# Reading Mutations at an Antibody Interface with an HPt Domain

The starting design is an antibody Fv that sits against a largely helical face of its target, an HPt domain-containing protein from Edaphobacter.

Target: MERGHVRPSAGDSLHLSALELILELIMDQKTEAKVDHLIAELWRKNLPSLRDRLDMLDRAAAEAASGKLTEATRAEAQSIAHKLAGNLGMFGYPKGSEVASKMEHALKTPTSETLLTLTELAKQLRQTLPGL

Starting design: VH: EVQLVESGGGLVQPDGSLRLSCAVSGYSSIDLDSMNWIRQAPGKGLEWVASVYFTGSKYYNPSVKGRITISRDDSKNTFYLQMNSLRAEDTAVYYCARFDLSGPGGAFDVWGQGTLVTVSS VL: DIQLTQSPSSLSASVGDRVTITCRASQSISEYGRNYLNWYQQKPGKAPKLLIYAASKLQSGVPSRFSGSGSGTDFTLTISSLQPEDFATYYCQQYYELPYTFGQGTKVEIK

Computed backbone of the complex, before any changes:
């Protein structure tokens, strides 16, 4: 099964619409592989930011588990989970996208029951992303 | 460490078909790479044949376009080269090779030992 | 297509000699300070082995007597002190554009 095309999110160093325009303009095989190489470079350069985002989700899960989750932390974690749900599948990690979506939903409409699931979901998210 | 093992080579008649396999083992990290077939006719240099990238994109040398298909089965950590309408000039040792994109620059950093394809004249 | 031409096609040298192999591309294979050229060593009956990537960067596990230089269309592989185990054929390779191509090879023989 192929991994499919992967594109970084709009919050990264390269805007998604710019990548789409490049792909539409490049019809010649000679230049098409340069797009794959660019995508690899963008993923590699964004790994430190990805690690920071995962750490933030872990912090939010810990705060929720201790009953100390603030609205500021909840909103930031929700935004991170939303962006990861949107782009991890495009980088070849559809299971990670699914877990991030569950985290987003728990943070978007929080209940004491759903917030308690965040610790396990954060662990599962890291398990879907080997090499981090 | 990553290891590549080719199989499926052998003797085939002109216009015949053959499927080569490349089994990948030792993966322990994120795969920013392409998997490739590179061939070497007896006493000759190296020729790139086909690639499949981590994005799913596939590319072919014009010399084999229309006769060759590369594919990848991630569930088996295996990729394939389907060769059809074989000709005498396709006689070569076929290597599978990883083109690593995870660091600065790219290169064929891991190679299998090769499998011989002989197209009888 | 980008043609790579190596010089010389073959050479004989003594252990301890400095050996220089050149690779000339039919068009520039450098862009934005990046050099899209690699060097490989191949011994008889064996698969190629990566020596140098990005024109000048030494692959892990490769002896420091190997070095690479150049940019644009002209690239050089140097072996500073030839050893008996360096008997092999050496290939340059470009990945600037498809089809990816190799030089014709330089066979190095030890006297």
């Amino acid at each position: 099964m192929e991994r499919g095309h992967v594109r970084p999110s709009a919050g990264d160093s390269l805007h998604l619409s710019a990548l789409e325009l490049i792909l539409e303009l490049i019809m010649d095989q000679k230049t098409e592989a340069k797009v794959d190489h660019l995508i690899a470079e963008l993923w590699r350069k964004n790994l430190p930011s990805l690690r920071d985002r995962l750490d933030m989700l872990d912090r939010a899960a810990a705060e929720a588990a201790s009953g100390k989750l603030t609205e500021a932390t909840r909103a930031e974690a929700q935004s991170i989970a939303h962006k990861l749900a949107g782009n991890l599948g495009m980088f070849g990690y559809p299971k990670g996208s699914e877990v991030a979506s569950k985290m987003e939903h728990a943070l978007k409409t929080p209940t004491s029951e759903t917030l308690l699931t965040l610790t396990e979901l954060a662990k599962q998210l890291r398990q879907t992303l080997p090499g981090l | 460490e990553v290891q590549l093992v080719e199989s499926g080579g052998g003797l085939v008649q002109p216009d015949g078909s053959l499927r080569l396999s490349c089994a990948v083992s030792g993966y322990s990290s994120i795969d920013l790479d392409s998997m490739n077939w590179i061939r070497q006719a007896p006493g000759k240099g190296l020729e790139w044949v086909a690639s499949v990238y981590f994005t799913g994109s596939k590319y072919y040398n014009p010399s084999v376009k229309g006769r060759i298909t590369i594919s990848r089965d991630d569930s088996k950590n295996t990729f394939y080269l389907q060769m059809n309408s074989l000709r005498a000039e396709d006689t070569a040792v076929y290597y599978c090779a990883r083109f690593d994109l995870s660091g600065p620059g790219g290169a064929f950093d891991v190679w299998g030992q090769g499998t011989l394809v002989t197209v009888s004249s | 297509d980008i043609q790579l031409t190596q010089s010389p096609s073959s050479l004989s040298a003594s252990v301890g000699d400095r050996v220089t192999i050149t690779c000339r591309a039919s068009q520039s294979i450098s862009e934005y300070g990046r050099n899209y050229l690699n060097w490989y060593q191949q011994k008889p009956g064996k698969a190629p082995k990566l020596l140098i990537y990005a024109a000048s960067k030494l692959q892990s596990g490769v002896p420091s007597r190997f070095s690479g230089s150049g940019s644009g269309t002209d690239f050089t592989l140097t072996i500073s002190s030839l050893q008996p185990e360096d008997f092999a054929t050496y290939y340059c390779q470009q990945y600037y554009e498809l089809p990816y191509t190799f030089g014709q090879g330089t066979k190095v023989e030890i006297k």

All structures and binding outcomes here are computed, not measured. Numbering is sequential along each chain; binder residues are marked VH or VL, and unmarked residues belong to the target.

VH Tyr53 and VL Tyr100 hydrogen-bond to His37, while VH Thr55, VH Ser57 and VH Tyr59 hydrogen-bond to Asp36. Nearby, VH Phe54 covers Ile39 and Ala40, VH Leu32 rests against Ala40 and Trp43, and VL Arg34 forms a salt bridge with Glu41.

## VH Tyr53Lys

Q: What is the verdict on VH Tyr53Lys: tighter, looser or the same predicted binding?

A: Far looser, in the prediction. The tyrosine lies across Ala33, Asp36 and His37, and the mutant has no reliable pose. A flexible, charged chain probably cannot replace a flat ring that both packs and hydrogen-bonds.

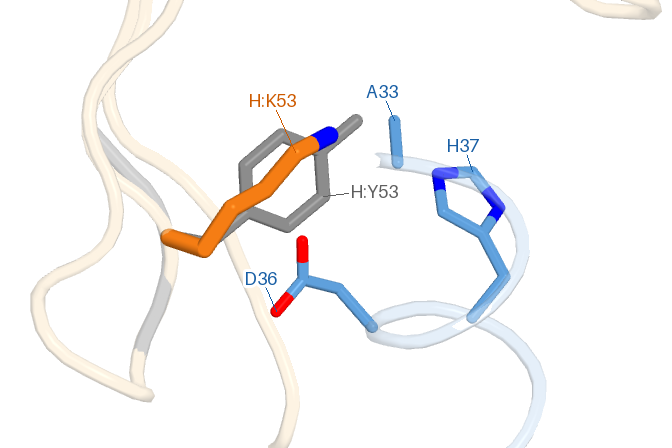
VH Tyr53Lys is laid onto the earlier pose beside Ala33, Asp36 and His37, with the old side chain gray, the new one orange and target residues blue. Each close-up shows one of several predicted models, with close polar atoms joined by dashes; a bond that most other predictions lack is treated as absent in the text.

## VH Tyr59Asn/Ser102Asp

Q: Compared with the starting design, does VH Tyr59Asn/Ser102Asp improve binding?

A: No, predicted binding declines sharply. VH Tyr59 touches Gln29, Glu32 and Ala33 and hydrogen-bonds to Asp36 and the Glu32 backbone, whereas VH Ser102 only grazes Arg44. The mutant cannot be placed with confidence. Losing the tyrosine seems the likelier cause, though the mutations are not tested separately.

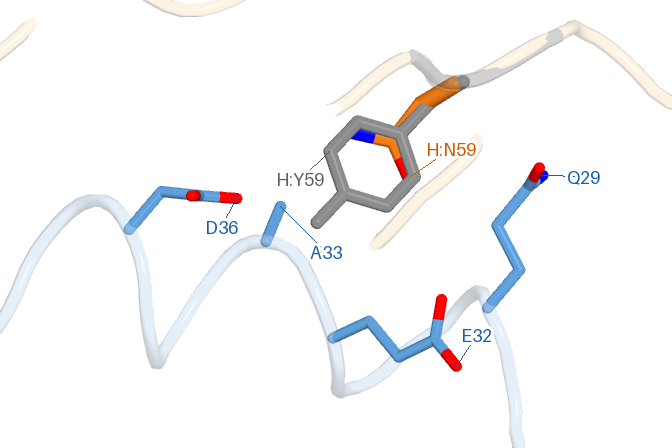
VH Tyr59Asn is overlaid on the earlier pose near Gln29, Glu32, Ala33 and Asp36.

## VH Tyr53Asp

Q: Claim: VH Tyr53Asp binds better than the starting design. Agree or disagree?

A: Disagree; it is predicted to bind far worse. No convincing pose emerges. Aspartate is probably too short to reproduce the ring's contacts, and it would bring negative charge close to Asp36.

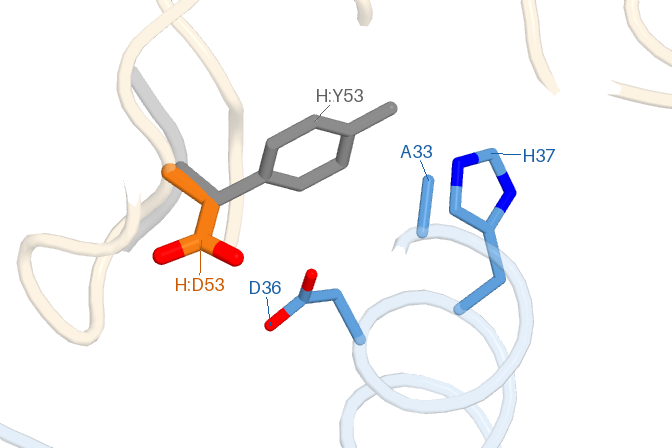
VH Tyr53Asp is set on the earlier pose beside Ala33, Asp36 and His37.

## VH Tyr60Phe

Q: Does VH Tyr60Phe weaken binding?

A: No, modelled binding looks unaffected, and the starting design stays. The tyrosine hydrogen-bonds to Gln29 through its backbone, while phenylalanine only brushes that residue. Neither this bond nor the hydroxyl appears to matter much.

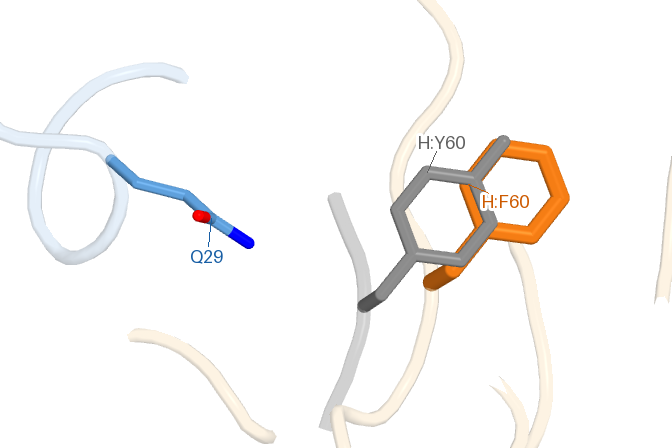
VH Tyr60Phe is shown with Gln29.

## VH Leu32Lys

Q: Is binding tighter, looser or the same with VH Leu32Lys?

A: Predicted binding is tighter, and this mutant becomes the best design so far. Lysine keeps leucine's contacts with Ala40 and Trp43, adds packing against Tyr93, and hydrogen-bonds to Tyr93 and the Phe91 backbone. Its carbon chain apparently does leucine's job while its amino group reaches polar partners.

The backbones of VH Ser29 and VH Ile30 also gain hydrogen bonds, to Tyr93 and Trp43 respectively, although VH Phe99 loses its contact with His37.

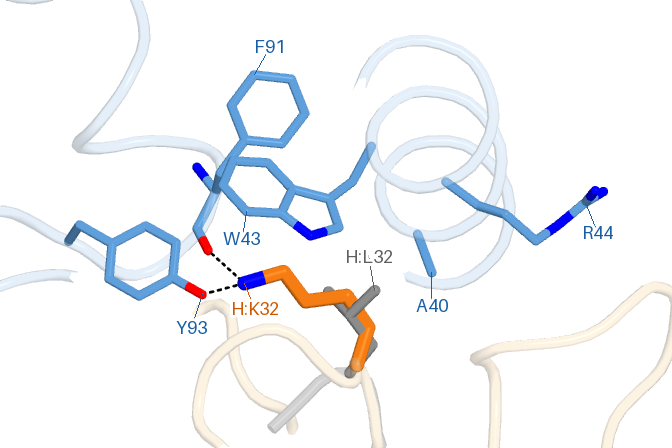
VH Leu32Lys is shown among Ala40, Trp43, Arg44, Phe91 and Tyr93.

## VH Gly103Pro

Q: Against the best design so far, does VH Gly103Pro improve binding?

A: No, computed binding is on a par, and the mutation is not kept. Proline rests against Arg44, which glycine hardly reaches, and VH Phe99 and VL Leu98 gain contacts too. The contacts do not explain why no benefit follows.

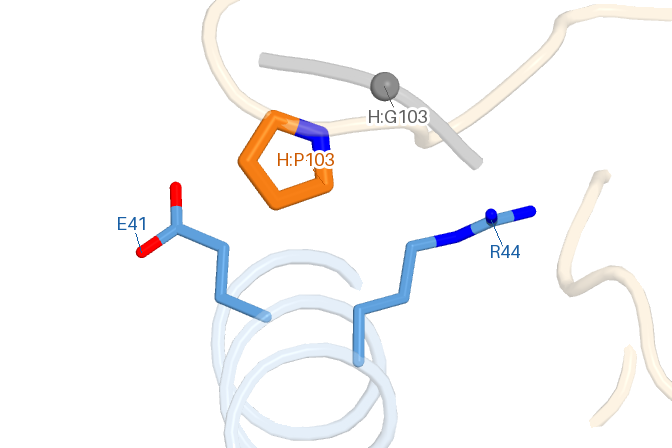
VH Gly103Pro appears near Glu41 and Arg44, with the old binder laid onto the new pose.

## VH Pro104Glu/Gly106Tyr

Q: Claim: VH Pro104Glu/Gly106Tyr beats the best design so far. Agree or disagree?

A: Agree, it is predicted to bind better, and both mutations carry forward. VH Glu104 forms a salt bridge with Arg44, which proline only skimmed. VH Tyr106 leans on His37, where glycine made no lasting contact. Elsewhere, VL Leu98 engages Lys30, while VL Tyr95 loses its packing against His37. Charge pairing and ring packing both plausibly help, but neither mutation can be credited alone.

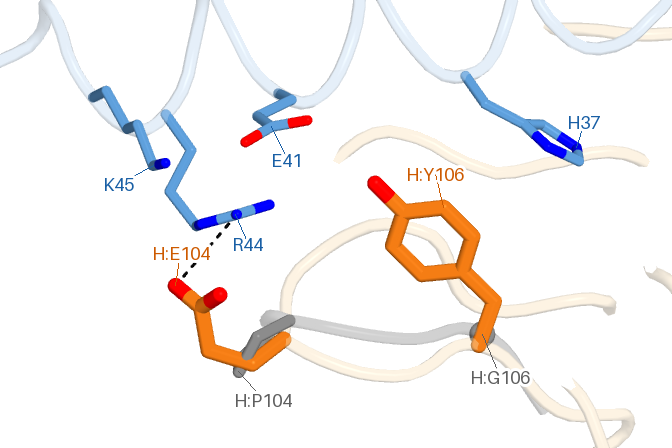
VH Pro104Glu/Gly106Tyr is shown with His37, Glu41, Arg44 and Lys45.

## VH Thr55Ala

Q: Does VH Thr55Ala weaken binding?

A: No, it strengthens predicted binding and joins the best design so far. Threonine hydrogen-bonds to Asp36 and touches Ile39; alanine gives up both and only grazes Gly89, Met90 and Gly92. However, VH Phe54 now packs against Asp36. The smaller side chain may let its aromatic neighbour settle, outweighing the lost hydrogen bond.

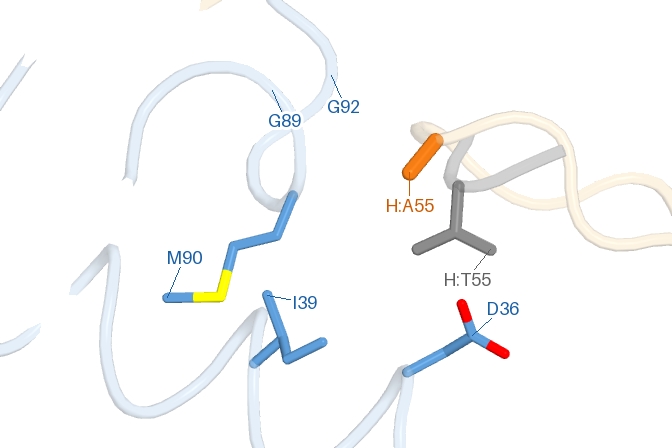
VH Thr55Ala is shown with Asp36, Ile39, Gly89, Met90 and Gly92.

## VH Ser28Asn/VL Arg34Lys

Q: What is the verdict on VH Ser28Asn/VL Arg34Lys: tighter, looser or the same?

A: About the same, as modelled, so neither mutation is kept. Lysine preserves arginine's salt bridge with Glu41, suggesting that either positive side chain can serve. Asparagine replaces a serine with no steady contact and only just reaches Pro130.

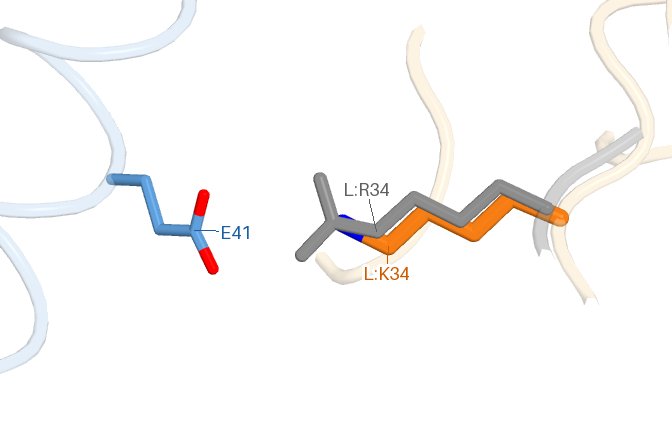
VL Arg34Lys is shown with Glu41.

## VH Tyr59Lys/VL Arg34His

Q: Compared with the best design so far, does VH Tyr59Lys/VL Arg34His improve binding?

A: No, predicted binding falls steeply, and no dependable pose remains. The mutant removes the tyrosine that engages Glu32, Ala33 and Asp36, and it swaps the partner of Glu41 for a shorter, mostly neutral histidine. Either loss could be responsible.

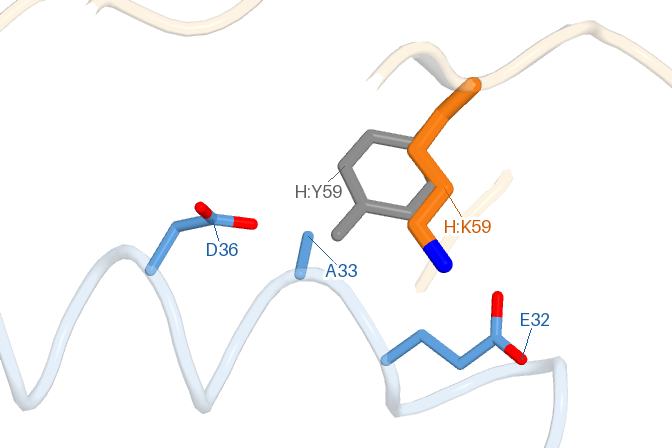
VH Tyr59Lys is laid onto the earlier pose near Glu32, Ala33 and Asp36.

## VH Lys32Phe

Q: Claim: VH Lys32Phe binds better than the best design so far. Agree or disagree?

A: Disagree; it is expected to bind far worse. Phenylalanine still touches Ala40, Trp43 and Tyr93 and packs against Phe91, but it cannot make lysine's hydrogen bonds. The backbone bonds from VH Ser29 and VH Ile30 also vanish. As with leucine, hydrophobic contact alone seems to leave this site's polar groups unused.

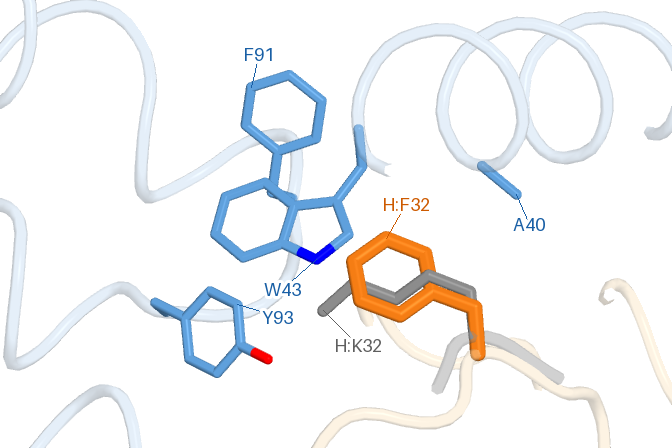
VH Lys32Phe is shown among Ala40, Trp43, Phe91 and Tyr93.

## VL Tyr95Asp

Q: Does VL Tyr95Asp weaken binding?

A: Yes, it is predicted to. By now the tyrosine only brushes His37, and aspartate makes no steady contact. Yet VH Glu104 loses its salt bridge with Arg44, VL Asp1 loses its bridge with Lys30, and VH Tyr53 leaves Ala33. New contacts with Gln29 suggest a shifted binder, so the tyrosine may help position the surrounding loops.

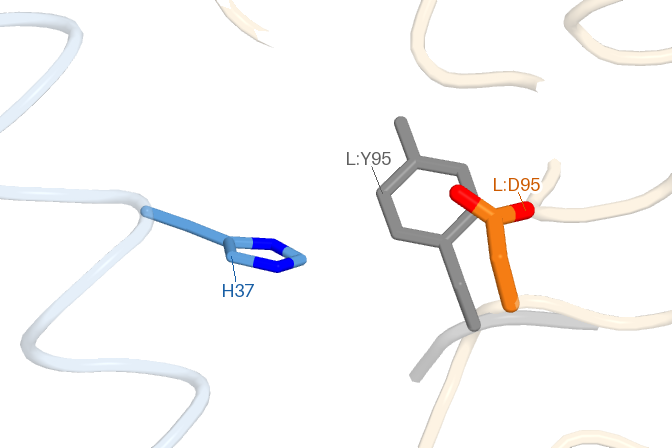
VL Tyr95Asp is shown with His37.

## VH Leu101Pro

Q: Is binding tighter, looser or the same with VH Leu101Pro?

A: Much looser, as computed. Leucine covers His37 and Ala40, and the mutant's placement is uncertain. Proline has less reach and restricts the backbone, so it may both remove packing and distort the CDR-H3 loop.

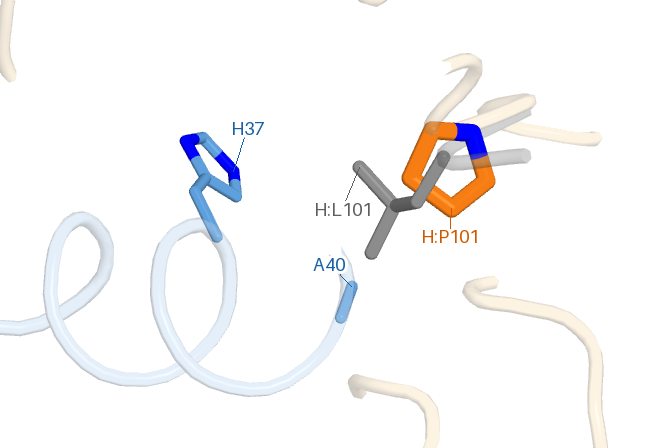
VH Leu101Pro is overlaid on the earlier pose beside His37 and Ala40.

## VH Tyr53Asn

Q: Does VH Tyr53Asn improve on the best design so far?

A: No, predicted binding declines greatly. Asparagine hydrogen-bonds to Asp36 but loses the ring's packing and its bond to His37. VH Phe54 and VH Tyr59 lose contacts as well. Taken with the lysine and aspartate mutants, this suggests that polarity cannot substitute for tyrosine's shape.

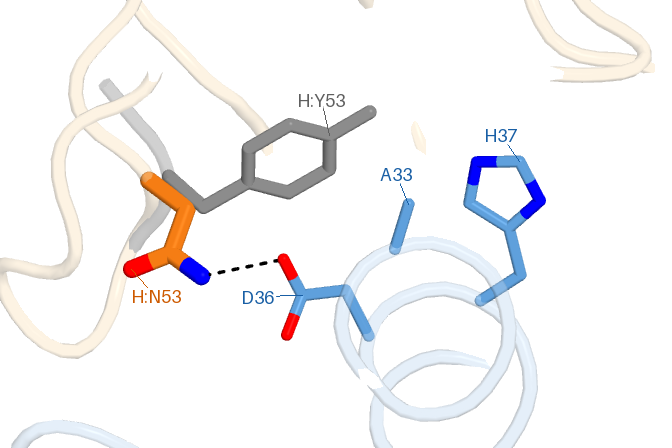
VH Tyr53Asn is shown with Ala33, Asp36 and His37.

## VL Tyr95Arg

Q: Claim: VL Tyr95Arg is a better binder than the best design so far. Agree or disagree?

A: Disagree; modelled binding is far worse. Arginine, like tyrosine, scarcely meets His37, but the salt bridges to Arg44 and Lys30 disappear again. Since opposite charges produce similar disruptions, a supporting role for the neutral ring looks plausible.

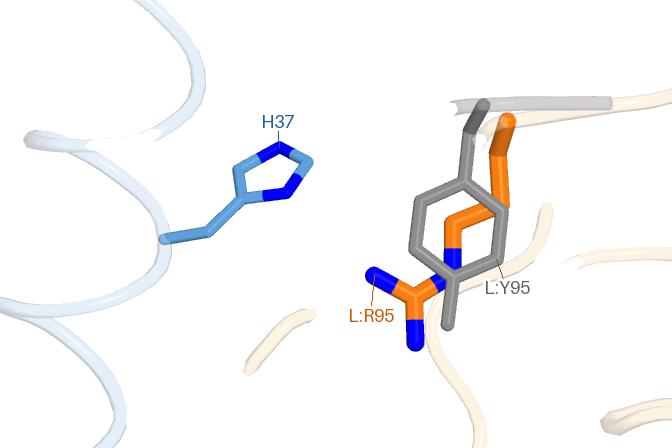
VL Tyr95Arg is shown with His37.

## VH Tyr106Arg/VL Glu31Pro

Q: Does VH Tyr106Arg/VL Glu31Pro weaken binding?

A: Yes, severely, in the prediction. Arginine trades tyrosine's packing against His37 for glancing contact with His37 and Glu41. Proline loses glutamate's faint contact with Lys34 and may reshape the CDR-L1 loop. Hydrogen bonds to Trp43 and Lys30 also go, and the blame cannot be divided between the mutations.

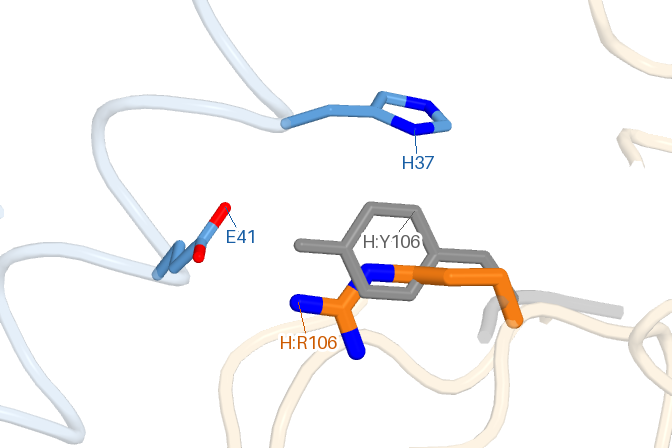
VH Tyr106Arg is shown with His37 and Glu41.

## The resulting design

The best design overall carries VH Leu32Lys/Thr55Ala/Pro104Glu/Gly106Tyr. It is predicted to bind far better than the start, with moderate confidence in its modelled interface.

Final design: VH: EVQLVESGGGLVQPDGSLRLSCAVSGYSSIDKDSMNWIRQAPGKGLEWVASVYFAGSKYYNPSVKGRITISRDDSKNTFYLQMNSLRAEDTAVYYCARFDLSGEGYAFDVWGQGTLVTVSS VL: DIQLTQSPSSLSASVGDRVTITCRASQSISEYGRNYLNWYQQKPGKAPKLLIYAASKLQSGVPSRFSGSGSGTDFTLTISSLQPEDFATYYCQQYYELPYTFGQGTKVEIK

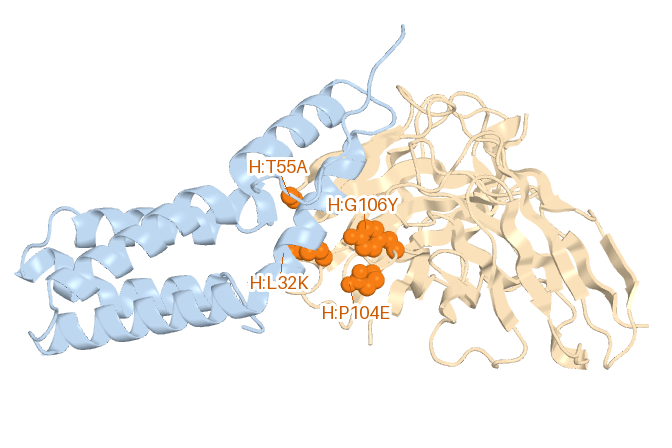
The whole final complex shows the target in pale blue, the binder in pale orange and the mutated side chains as orange spheres.

## What this target wants

The predictions favor aromatic and hydrophobic cover along the target helix from Glu32 to Ala40. Tyrosines at VH 53 and VH 59 supply both packing and hydrogen bonds, supported by VH Phe54 and VH Leu101. At VH 32, lysine is favored, apparently because it packs against Trp43 while bonding to Tyr93 and the Phe91 backbone. At VH 55, a small alanine is preferred to threonine.

Around this core, the predictions favor VH Glu104 facing Arg44 together with VH Tyr106 against His37, and they appear to accept arginine or lysine at VL 34 opposite Glu41.

They argue against charged or small polar replacements for VH Tyr53, and probably VH Tyr59, as well as phenylalanine at VH 32 and proline at VH 101. They also disfavor either charge in place of VL Tyr95, which seems to matter even though it hardly touches the target.